Client: How does an antibody grip a site where greasy leucines lie beside acidic and basic side chains and exposed backbone? My target is an IS110 family transposase from Actinomycetes, possibly just one domain of it.

Target: MSMLAELVEVVIGVGTHKHTHTAAVLDARTGAVQDRATVDADPDGYAQLLSLAERRSGLRAWAIEGTGGYGAGLARHLADAGELVVELDRPRRPARRSP

Starting antibody Fv: VH: EVQLQESGPSLVKPSQTLSLTCSVTGDFIIANRWSWIRKFPGNKLEYMGYIDFFGKTLYHPSLKSRISITRDTSKNQYYLQLNSVTTEDTATYYCASNRGQVWGAGTTVTVSS VL: DIVLTQSPATLSVTPGDSVSLSCRASQSVEANLHWYQQKSHESPRLLIKYASYRNSGIPSRFSGSGSGTDFTLSINSVETEDFGMYFCQQRYRGTVTFGGGTKLEIK

In silico complex, binder last:
Amino acid sequence: MSMLAELVEVVIGVGTHKHTHTAAVLDARTGAVQDRATVDADPDGYAQLLSLAERRSGLRAWAIEGTGGYGAGLARHLADAGELVVELDRPRRPARRSP
Amino acid sequence: EVQLQESGPSLVKPSQTLSLTCSVTGDFIIANRWSWIRKFPGNKLEYMGYIDFFGKTLYHPSLKSRISITRDTSKNQYYLQLNSVTTEDTATYYCASNRGQVWGAGTTVTVSS
Amino acid sequence: DIVLTQSPATLSVTPGDSVSLSCRASQSVEANLHWYQQKSHESPRLLIKYASYRNSGIPSRFSGSGSGTDFTLSINSVETEDFGMYFCQQRYRGTVTFGGGTKLEIK
Repeated sequence: MSMLAELVEVVIGVGTHKHTHTAAVLDARTGAVQDRATVDADPDGYAQLLSLAERRSGLRAWAIEGTGGYGAGLARHLADAGELVVELDRPRRPARRSP
Repeated sequence: EVQLQESGPSLVKPSQTLSLTCSVTGDFIIANRWSWIRKFPGNKLEYMGYIDFFGKTLYHPSLKSRISITRDTSKNQYYLQLNSVTTEDTATYYCASNRGQVWGAGTTVTVSS
Repeated sequence: DIVLTQSPATLSVTPGDSVSLSCRASQSVEANLHWYQQKSHESPRLLIKYASYRNSGIPSRFSGSGSGTDFTLSINSVETEDFGMYFCQQRYRGTVTFGGGTKLEIK
């Protein structure tokens, strides 16, 4: 896991809700926000998020809130797509940039 | 940039094990999901299975009793083993990256006595 | 098993014609349907992902539509380099299958 984590270049953080998901695409090294989107919590929305992530090259990881709850559909879709998915604990993760 | 190349025997006898290697350059083997696909005479494609970031595998149900996909992260390679082959396993075998973005050139394996 | 049925099996056309290729799934795959082209002696090439998204580098004359069980690949104004085999593929709920293919050939 630590070698895999060192190779991650992009993190997509996803906050999940009953009807929508909100995603932020982050540079894994700097924490800089590269892109944002809010999509419906349905298959079209999942495809839009994957399309957003595909705009960047390099290894990406999805940090998804509530993969056993509102995020379960997204997590399943991404698993089918062969994406690297990790479950996000409720965030202490800042939206703010590190130095 | 990412390139995949299959290698292994072109002829295998019935009842033997078919063993193929996929050599990967331009990406780390651990950093992707990697697949084996084969094309039969008659242009039929079969998805055989994959190995993921964590070394977990998924296999086509019809192959589950005789297929094994493994990897060697130090050699940056992943492998196909198919046990107890018959002439019906004659095919062109491809390795491919996640979601079919990059494919090897393919290697034709004939199963014949 | 999710069976993908492609039709027609063969489609004979003249360059410049516009065509549609069908892929029908035996059960819903939502939008998890992808299209590949394979020319003689080449590896498959990904054309369309998730029913309607062109892969990078794919000409705009290729488009995809559909969801659930019925999917279409359209080629607007077929060019000579487009002749070959076309396959649909689903990747849904831990399964992966291909359709039987459609051969696009010169009339």

Consultant: It needs nonpolar surfaces for the leucines and polar partners for the groups it takes away from water. Initially, heavy-chain loops cover the target's Leu4, Leu7, Leu59 and Leu84, both chains hydrogen-bond to its backbone between Ala79 and Gly82, and light-chain Lys49 pairs with its Glu54. All structures and outcomes here are computed predictions, untested by experiment. Numbering runs sequentially along each chain.

Client: What does light-chain Y53W, in CDR-L2, do?

Consultant: Predicted affinity is higher. Tyrosine rests on the target's Ala47, while tryptophan also reaches Leu50 and Ser51. The broader ring probably covers this helix better, although some heavy-chain contacts drop away. This variant becomes the reference, the design that mutations are added to and compared with.

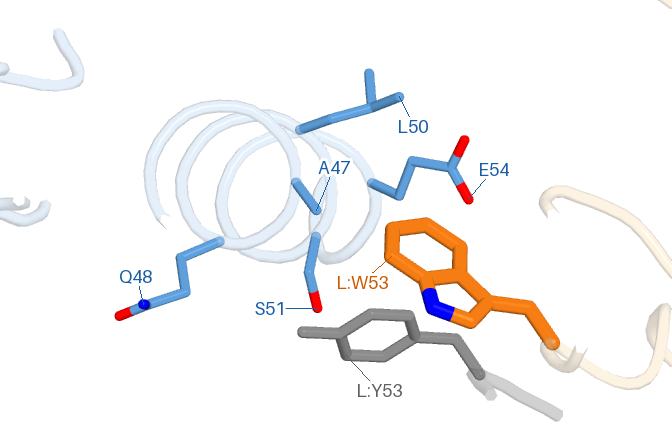
Light-chain Y53W near Ala47, Leu50 and Ser51, with the old side chain gray, the new one orange and target residues blue. Each close-up shows one of several predicted models, with close polar atoms joined by dashes; some don't hold up in repeat predictions, and the text doesn't count them.

Client: And heavy-chain F53M+F54P with light-chain R91S+R93E?

Consultant: The modelled interface deteriorates. In CDR-H2, Met53 keeps the contacts with the target's Leu4, Glu83 and Leu84, but Pro54 gives up those with Met1, Leu4 and Leu84. In CDR-L3, Ser91 only grazes target Asp80, as arginine does, and Glu93 leaves target Arg76. Lost hydrophobic cover may matter, but no single mutation can be blamed.

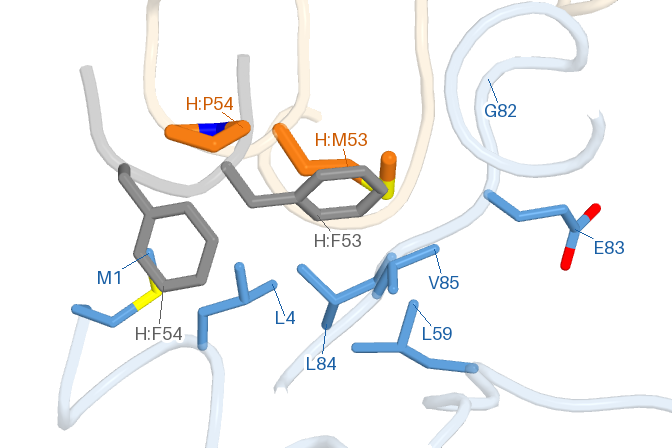
Heavy-chain F53M+F54P beside the target's Met1, Leu4, Glu83 and Leu84.

Client: How about heavy-chain N98E, in CDR-H3?

Consultant: It is predicted to improve binding. Asparagine hydrogen-bonds to the target's Gly82 backbone, whereas glutamate only brushes Ala81 and Gly82, so its own contacts don't explain the gain. Elsewhere, heavy-chain Ala31 meets target Leu59, light-chain Tyr50 meets target His77, and heavy-chain Arg99 trades its salt bridge with target Glu83 for packing. Glu98 joins Trp53 in the reference.

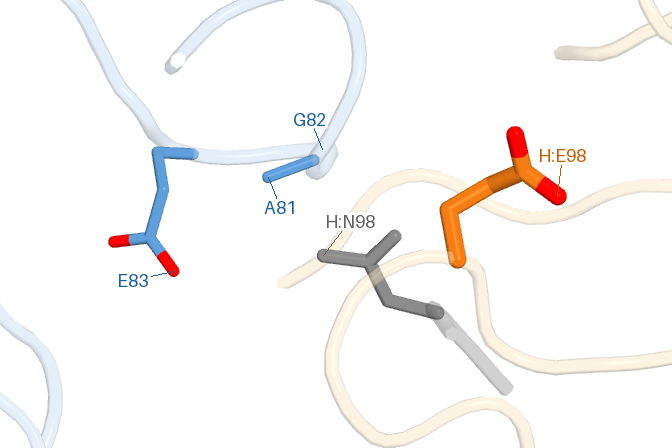
Heavy-chain N98E beside the target's Ala81, Gly82 and Glu83.

Client: What about light-chain N32S, in CDR-L1?

Consultant: Predicted binding is unchanged. Asparagine just skims the target's His77 and serine makes no lasting contact, so there seems little to lose. The reference stays.

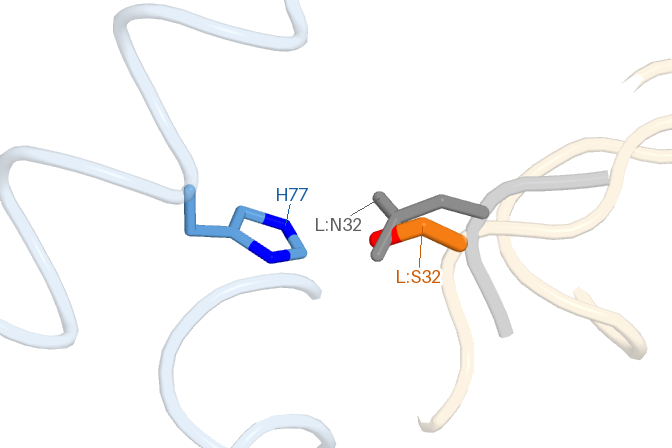
Light-chain N32S near the target's His77.

Client: Heavy-chain F28Y, in CDR-H1?

Consultant: Predicted affinity is about the same. Either ring lies against the target's Leu7, and the hydroxyl adds no evident partner. Phe28 remains.

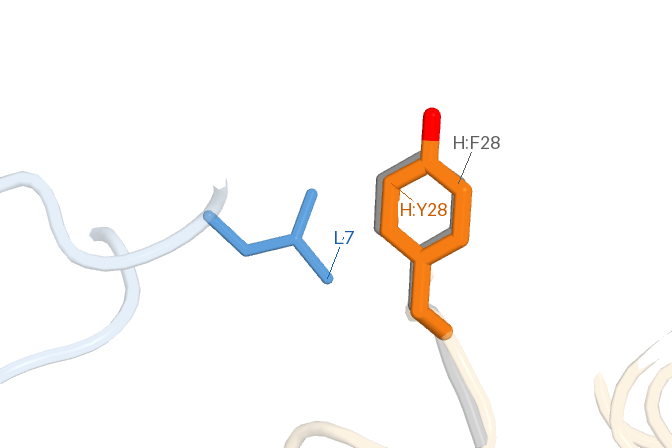
Heavy-chain F28Y beside the target's Leu7.

Client: What happens with light-chain V96T, in CDR-L3?

Consultant: The modelled interface holds level. Neither of these similarly shaped residues steadily touches the target. Light-chain Arg91 gains packing and a backbone hydrogen bond at target Ala81, without net benefit, and the mutation is not adopted.

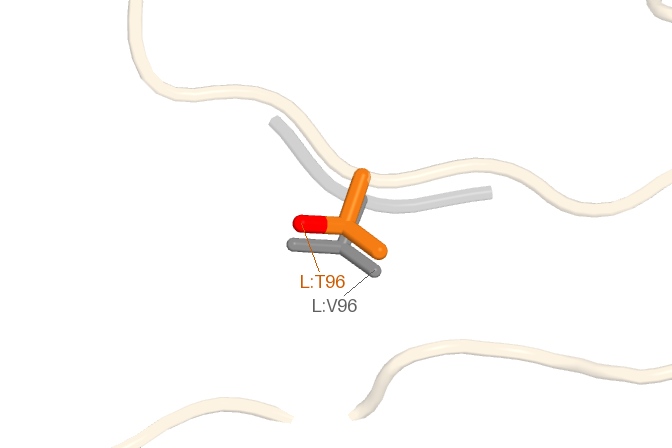
Light-chain V96T, with no target residue close enough to be drawn.

Client: And heavy-chain A31H, in CDR-H1?

Consultant: Predicted binding is sharply reduced. Histidine touches the target's Leu59 as alanine does, but heavy-chain Phe28 loses target Leu7, and heavy-chain Ile30 and Phe53 lose target Leu4. Despite new contacts around Leu59 and Arg60, the bulkier ring appears to push the loops off the first helix.

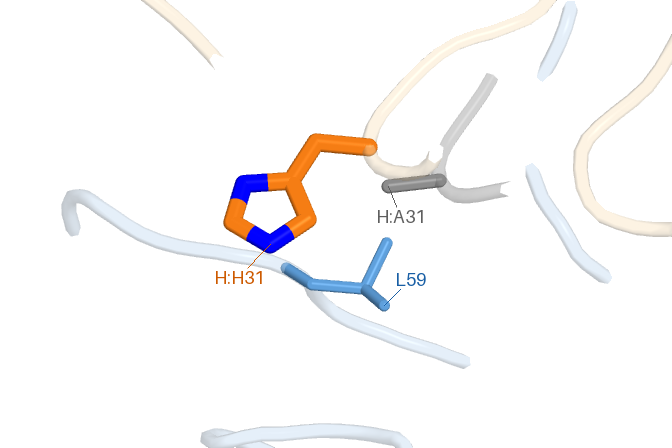
Heavy-chain A31H beside the target's Leu59.

Client: What does heavy-chain I30L do in that loop?

Consultant: It is predicted to impair binding. Isoleucine sits on the target's Leu4, while leucine meets Leu7 instead. Both are equally greasy, so the branching of the side chain probably decides the fit.

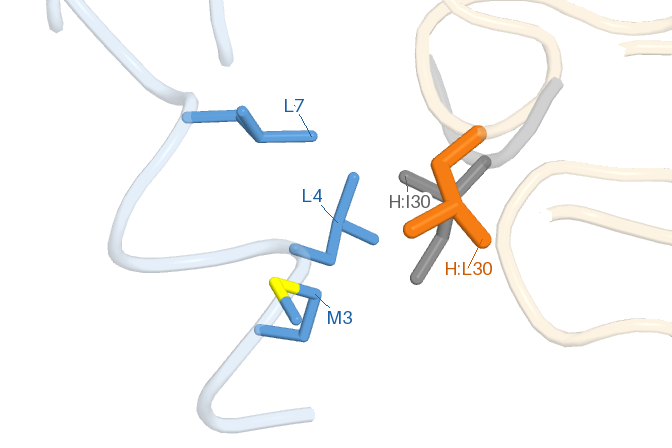
Heavy-chain I30L near the target's Met3, Leu4 and Leu7.

Client: How does heavy-chain F53A fare?

Consultant: Predicted affinity is far lower. The phenylalanine spans the target's Leu4, Glu83 and Leu84, and a methyl group presumably cannot fill that space. The variant has no reliable pose, so its contacts are unknown.

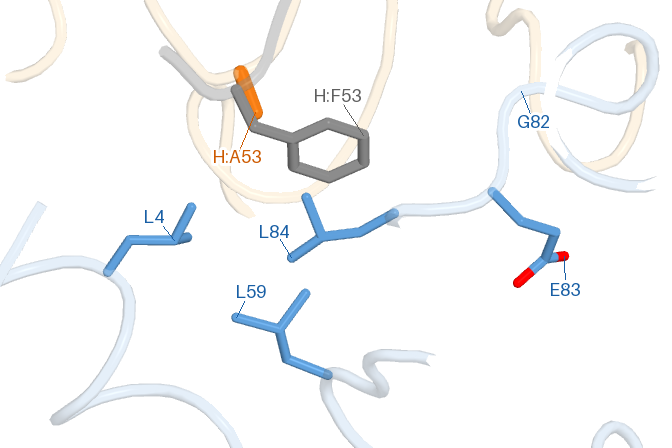
Heavy-chain F53A near the target's Leu4, Glu83 and Leu84.

Client: And heavy-chain F53L?

Consultant: This too is predicted to diminish binding greatly, again leaving the pose uncertain. Hydrophobicity alone seems insufficient, and the ring's reach may be what matters. Methionine, also long, keeps these contacts, though only seen within a combination that fares worse.

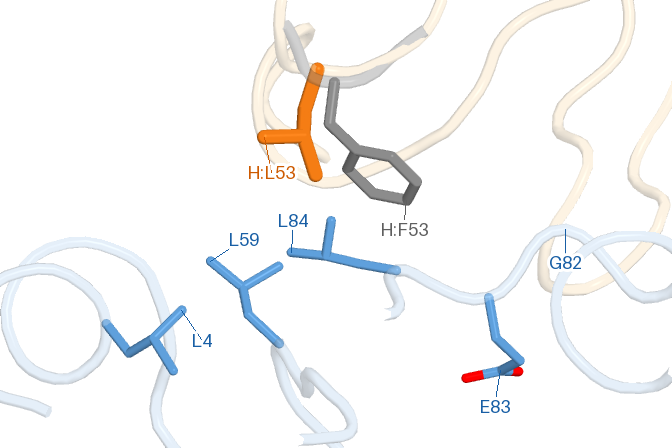
Heavy-chain F53L near the target's Leu4, Glu83 and Leu84.

Client: What about light-chain R93Y?

Consultant: Predicted binding is reduced. Like arginine, tyrosine lies against the target's Arg76 and bonds through its backbone to Asp80. It even adds a hydrogen bond to Arg76 and removes a positive charge beside it, so the contacts don't account for the loss.

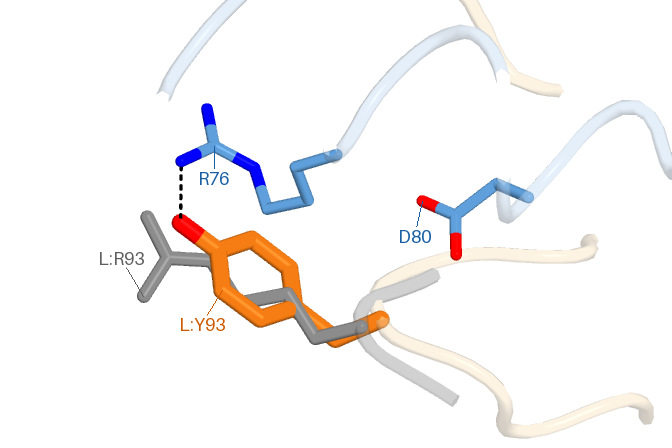
Light-chain R93Y beside the target's Arg76 and Asp80.

Client: Light-chain Y92F, next door?

Consultant: It leaves predicted binding essentially unchanged. Both rings only graze the target's Asp80, suggesting the hydroxyl contributes little. The reference keeps tyrosine.

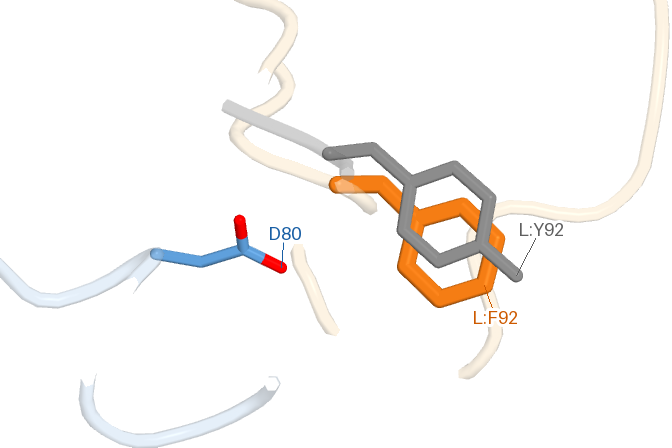
Light-chain Y92F near the target's Asp80.

Client: What does heavy-chain R99L do in CDR-H3?

Consultant: The modelled interface deteriorates severely, and the antibody cannot be placed with confidence. Arginine rests against the target's Glu83, close to the like charge of Arg60. Leucine would remove that repulsion, but a long, positive side chain probably suits the nearby acidic residues better.

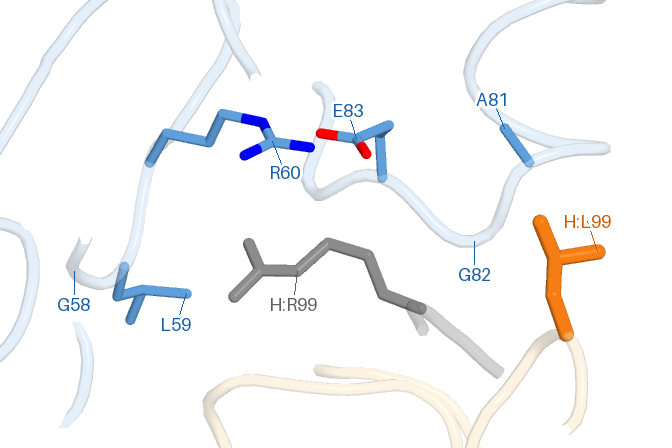
Heavy-chain R99L, laid onto the reference's pose, near the target's Arg60 and Glu83.

Client: And light-chain R91L?

Consultant: Predicted affinity is much lower. Arginine hydrogen-bonds to the backbone of the target's Asp80, while leucine can only lean on that residue. A polar donor seems important at this helix end, and new contacts from heavy-chain Arg33 and light-chain Trp53 don't compensate.

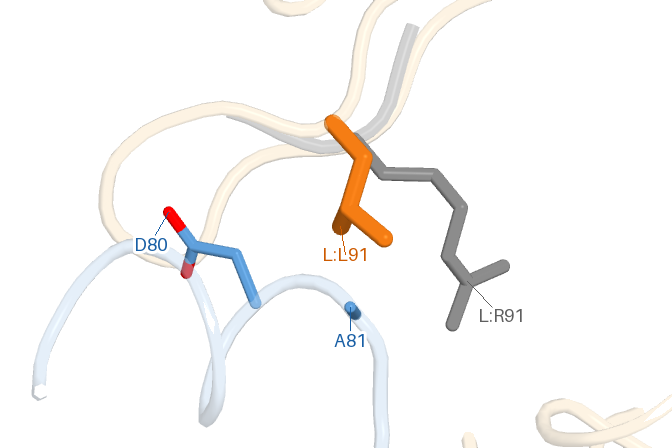
Light-chain R91L beside the target's Asp80 and Ala81.

Client: How about light-chain N32F?

Consultant: It is predicted to impair binding severely. Phenylalanine presses on the target's His77, which asparagine only skims, but light-chain Tyr50 loses His77 and light-chain Arg91 loses its bond to target Asp80. Since serine is tolerated, crowding is the likely cause.

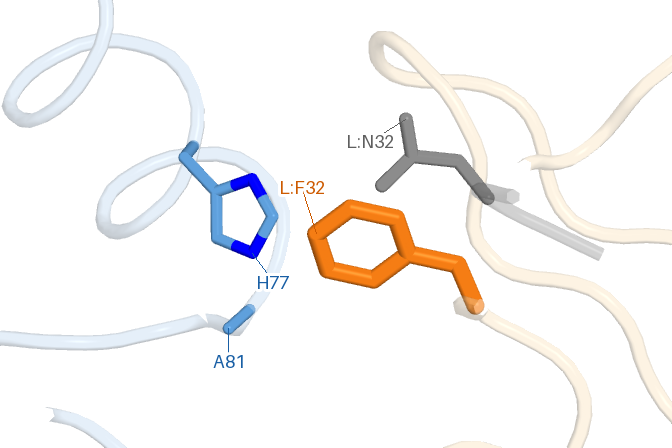
Light-chain N32F beside the target's His77 and Ala81.

Client: What happens with light-chain R93G?

Consultant: Predicted affinity is lower. The backbone bond to the target's Asp80 survives, but the contact with Arg76 goes. Tyrosine keeps that contact and also falls short, so arginine may offer something else, perhaps a charge suited to the acidic Asp80.

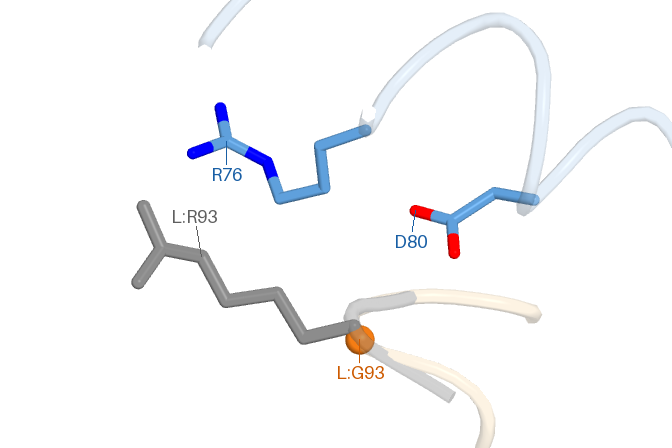
Light-chain R93G near the target's Arg76 and Asp80.

Client: And heavy-chain I29V with light-chain A31I+N32S+V96T?

Consultant: Together they are predicted to boost binding. In CDR-L1, Ile31 reaches the target's Pro43, which alanine does not, and Ser32 skims His77. Heavy-chain position 29, in CDR-H1, and light-chain position 96 stay out of steady contact. Elsewhere, heavy-chain Arg33 bonds to the target's Asp80 backbone, and light-chain Trp53 and Arg91 gain target Gln48 and Ala81 respectively, while light-chain Arg93 stops packing on target Arg76. N32S and V96T are neutral alone, and the nonpolar contact at Pro43 is a plausible contributor, but no variant isolates it. All four enter the reference.

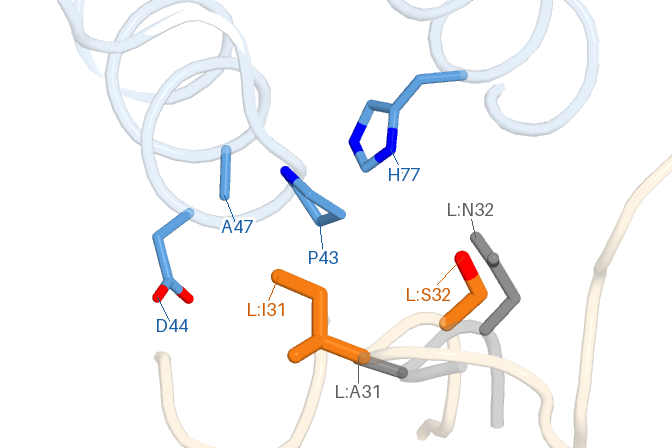
Light-chain A31I+N32S near the target's Pro43, Ala47 and His77.

Client: What about heavy-chain E98V?

Consultant: Predicted binding is greatly reduced, with no trustworthy pose. Glutamate only brushes the target's Ala81 and Gly82, so lost contacts hardly explain this. Asparagine also permits a defined complex, hinting that the loop needs a polar residue here or cannot accommodate valine's branching.

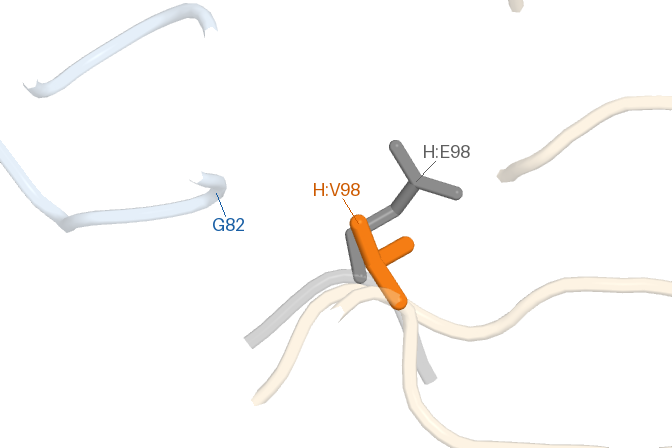
Heavy-chain E98V near the target's Gly82.

Client: Which design comes out best overall?

Consultant: The one carrying heavy-chain I29V+N98E and light-chain A31I+N32S+Y53W+V96T. Its predicted binding is far better than the starting antibody's, and its interface is modelled with confidence.

Its sequence: VH: EVQLQESGPSLVKPSQTLSLTCSVTGDFVIANRWSWIRKFPGNKLEYMGYIDFFGKTLYHPSLKSRISITRDTSKNQYYLQLNSVTTEDTATYYCASERGQVWGAGTTVTVSS VL: DIVLTQSPATLSVTPGDSVSLSCRASQSVEISLHWYQQKSHESPRLLIKYASWRNSGIPSRFSGSGSGTDFTLSINSVETEDFGMYFCQQRYRGTTTFGGGTKLEIK

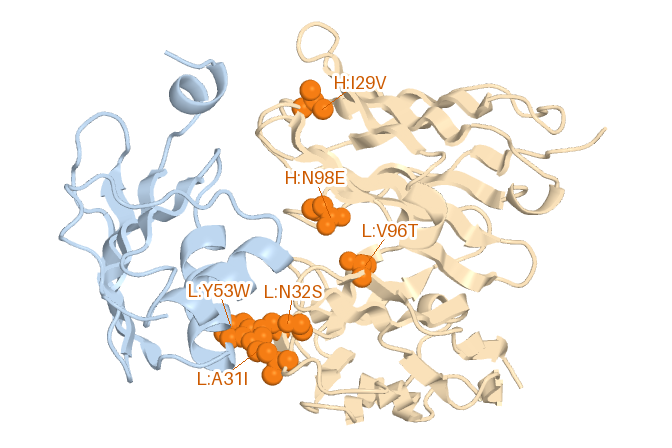
The final complex, with the target pale blue, the antibody pale orange and side chains that differ from the start as orange spheres.

Client: So what does this target want from a binder?

Consultant: The predictions favor closely fitted nonpolar cover for its leucines. On the heavy chain, that means Phe53 and Phe54 over target Leu4 and Leu84, Ile30 at Leu4, an aromatic residue 28 at Leu7, and a small Ala31 at Leu59. On the light chain, they favor the broad Trp53 along the helix bearing target Ala47 and Ser51, with Tyr50 at His77, Lys49 at Glu54 and possibly Ile31 at Pro43.

Around the target's Ala79 to Glu83, they favor polar residues: heavy-chain Arg33 and light-chain Arg91 bonding to its backbone, heavy-chain Glu98 and Arg99 nearby, and light-chain Arg93 and Gly94 offering their own backbone to Asp80.

They disfavor bulk at heavy-chain 31 or light-chain 32, shrinking heavy-chain Phe53, replacing light-chain Arg93, and aliphatic residues at heavy-chain 98 and 99 or light-chain 91. An added contact is no gain in these models if it displaces the neighbours that hold the interface together.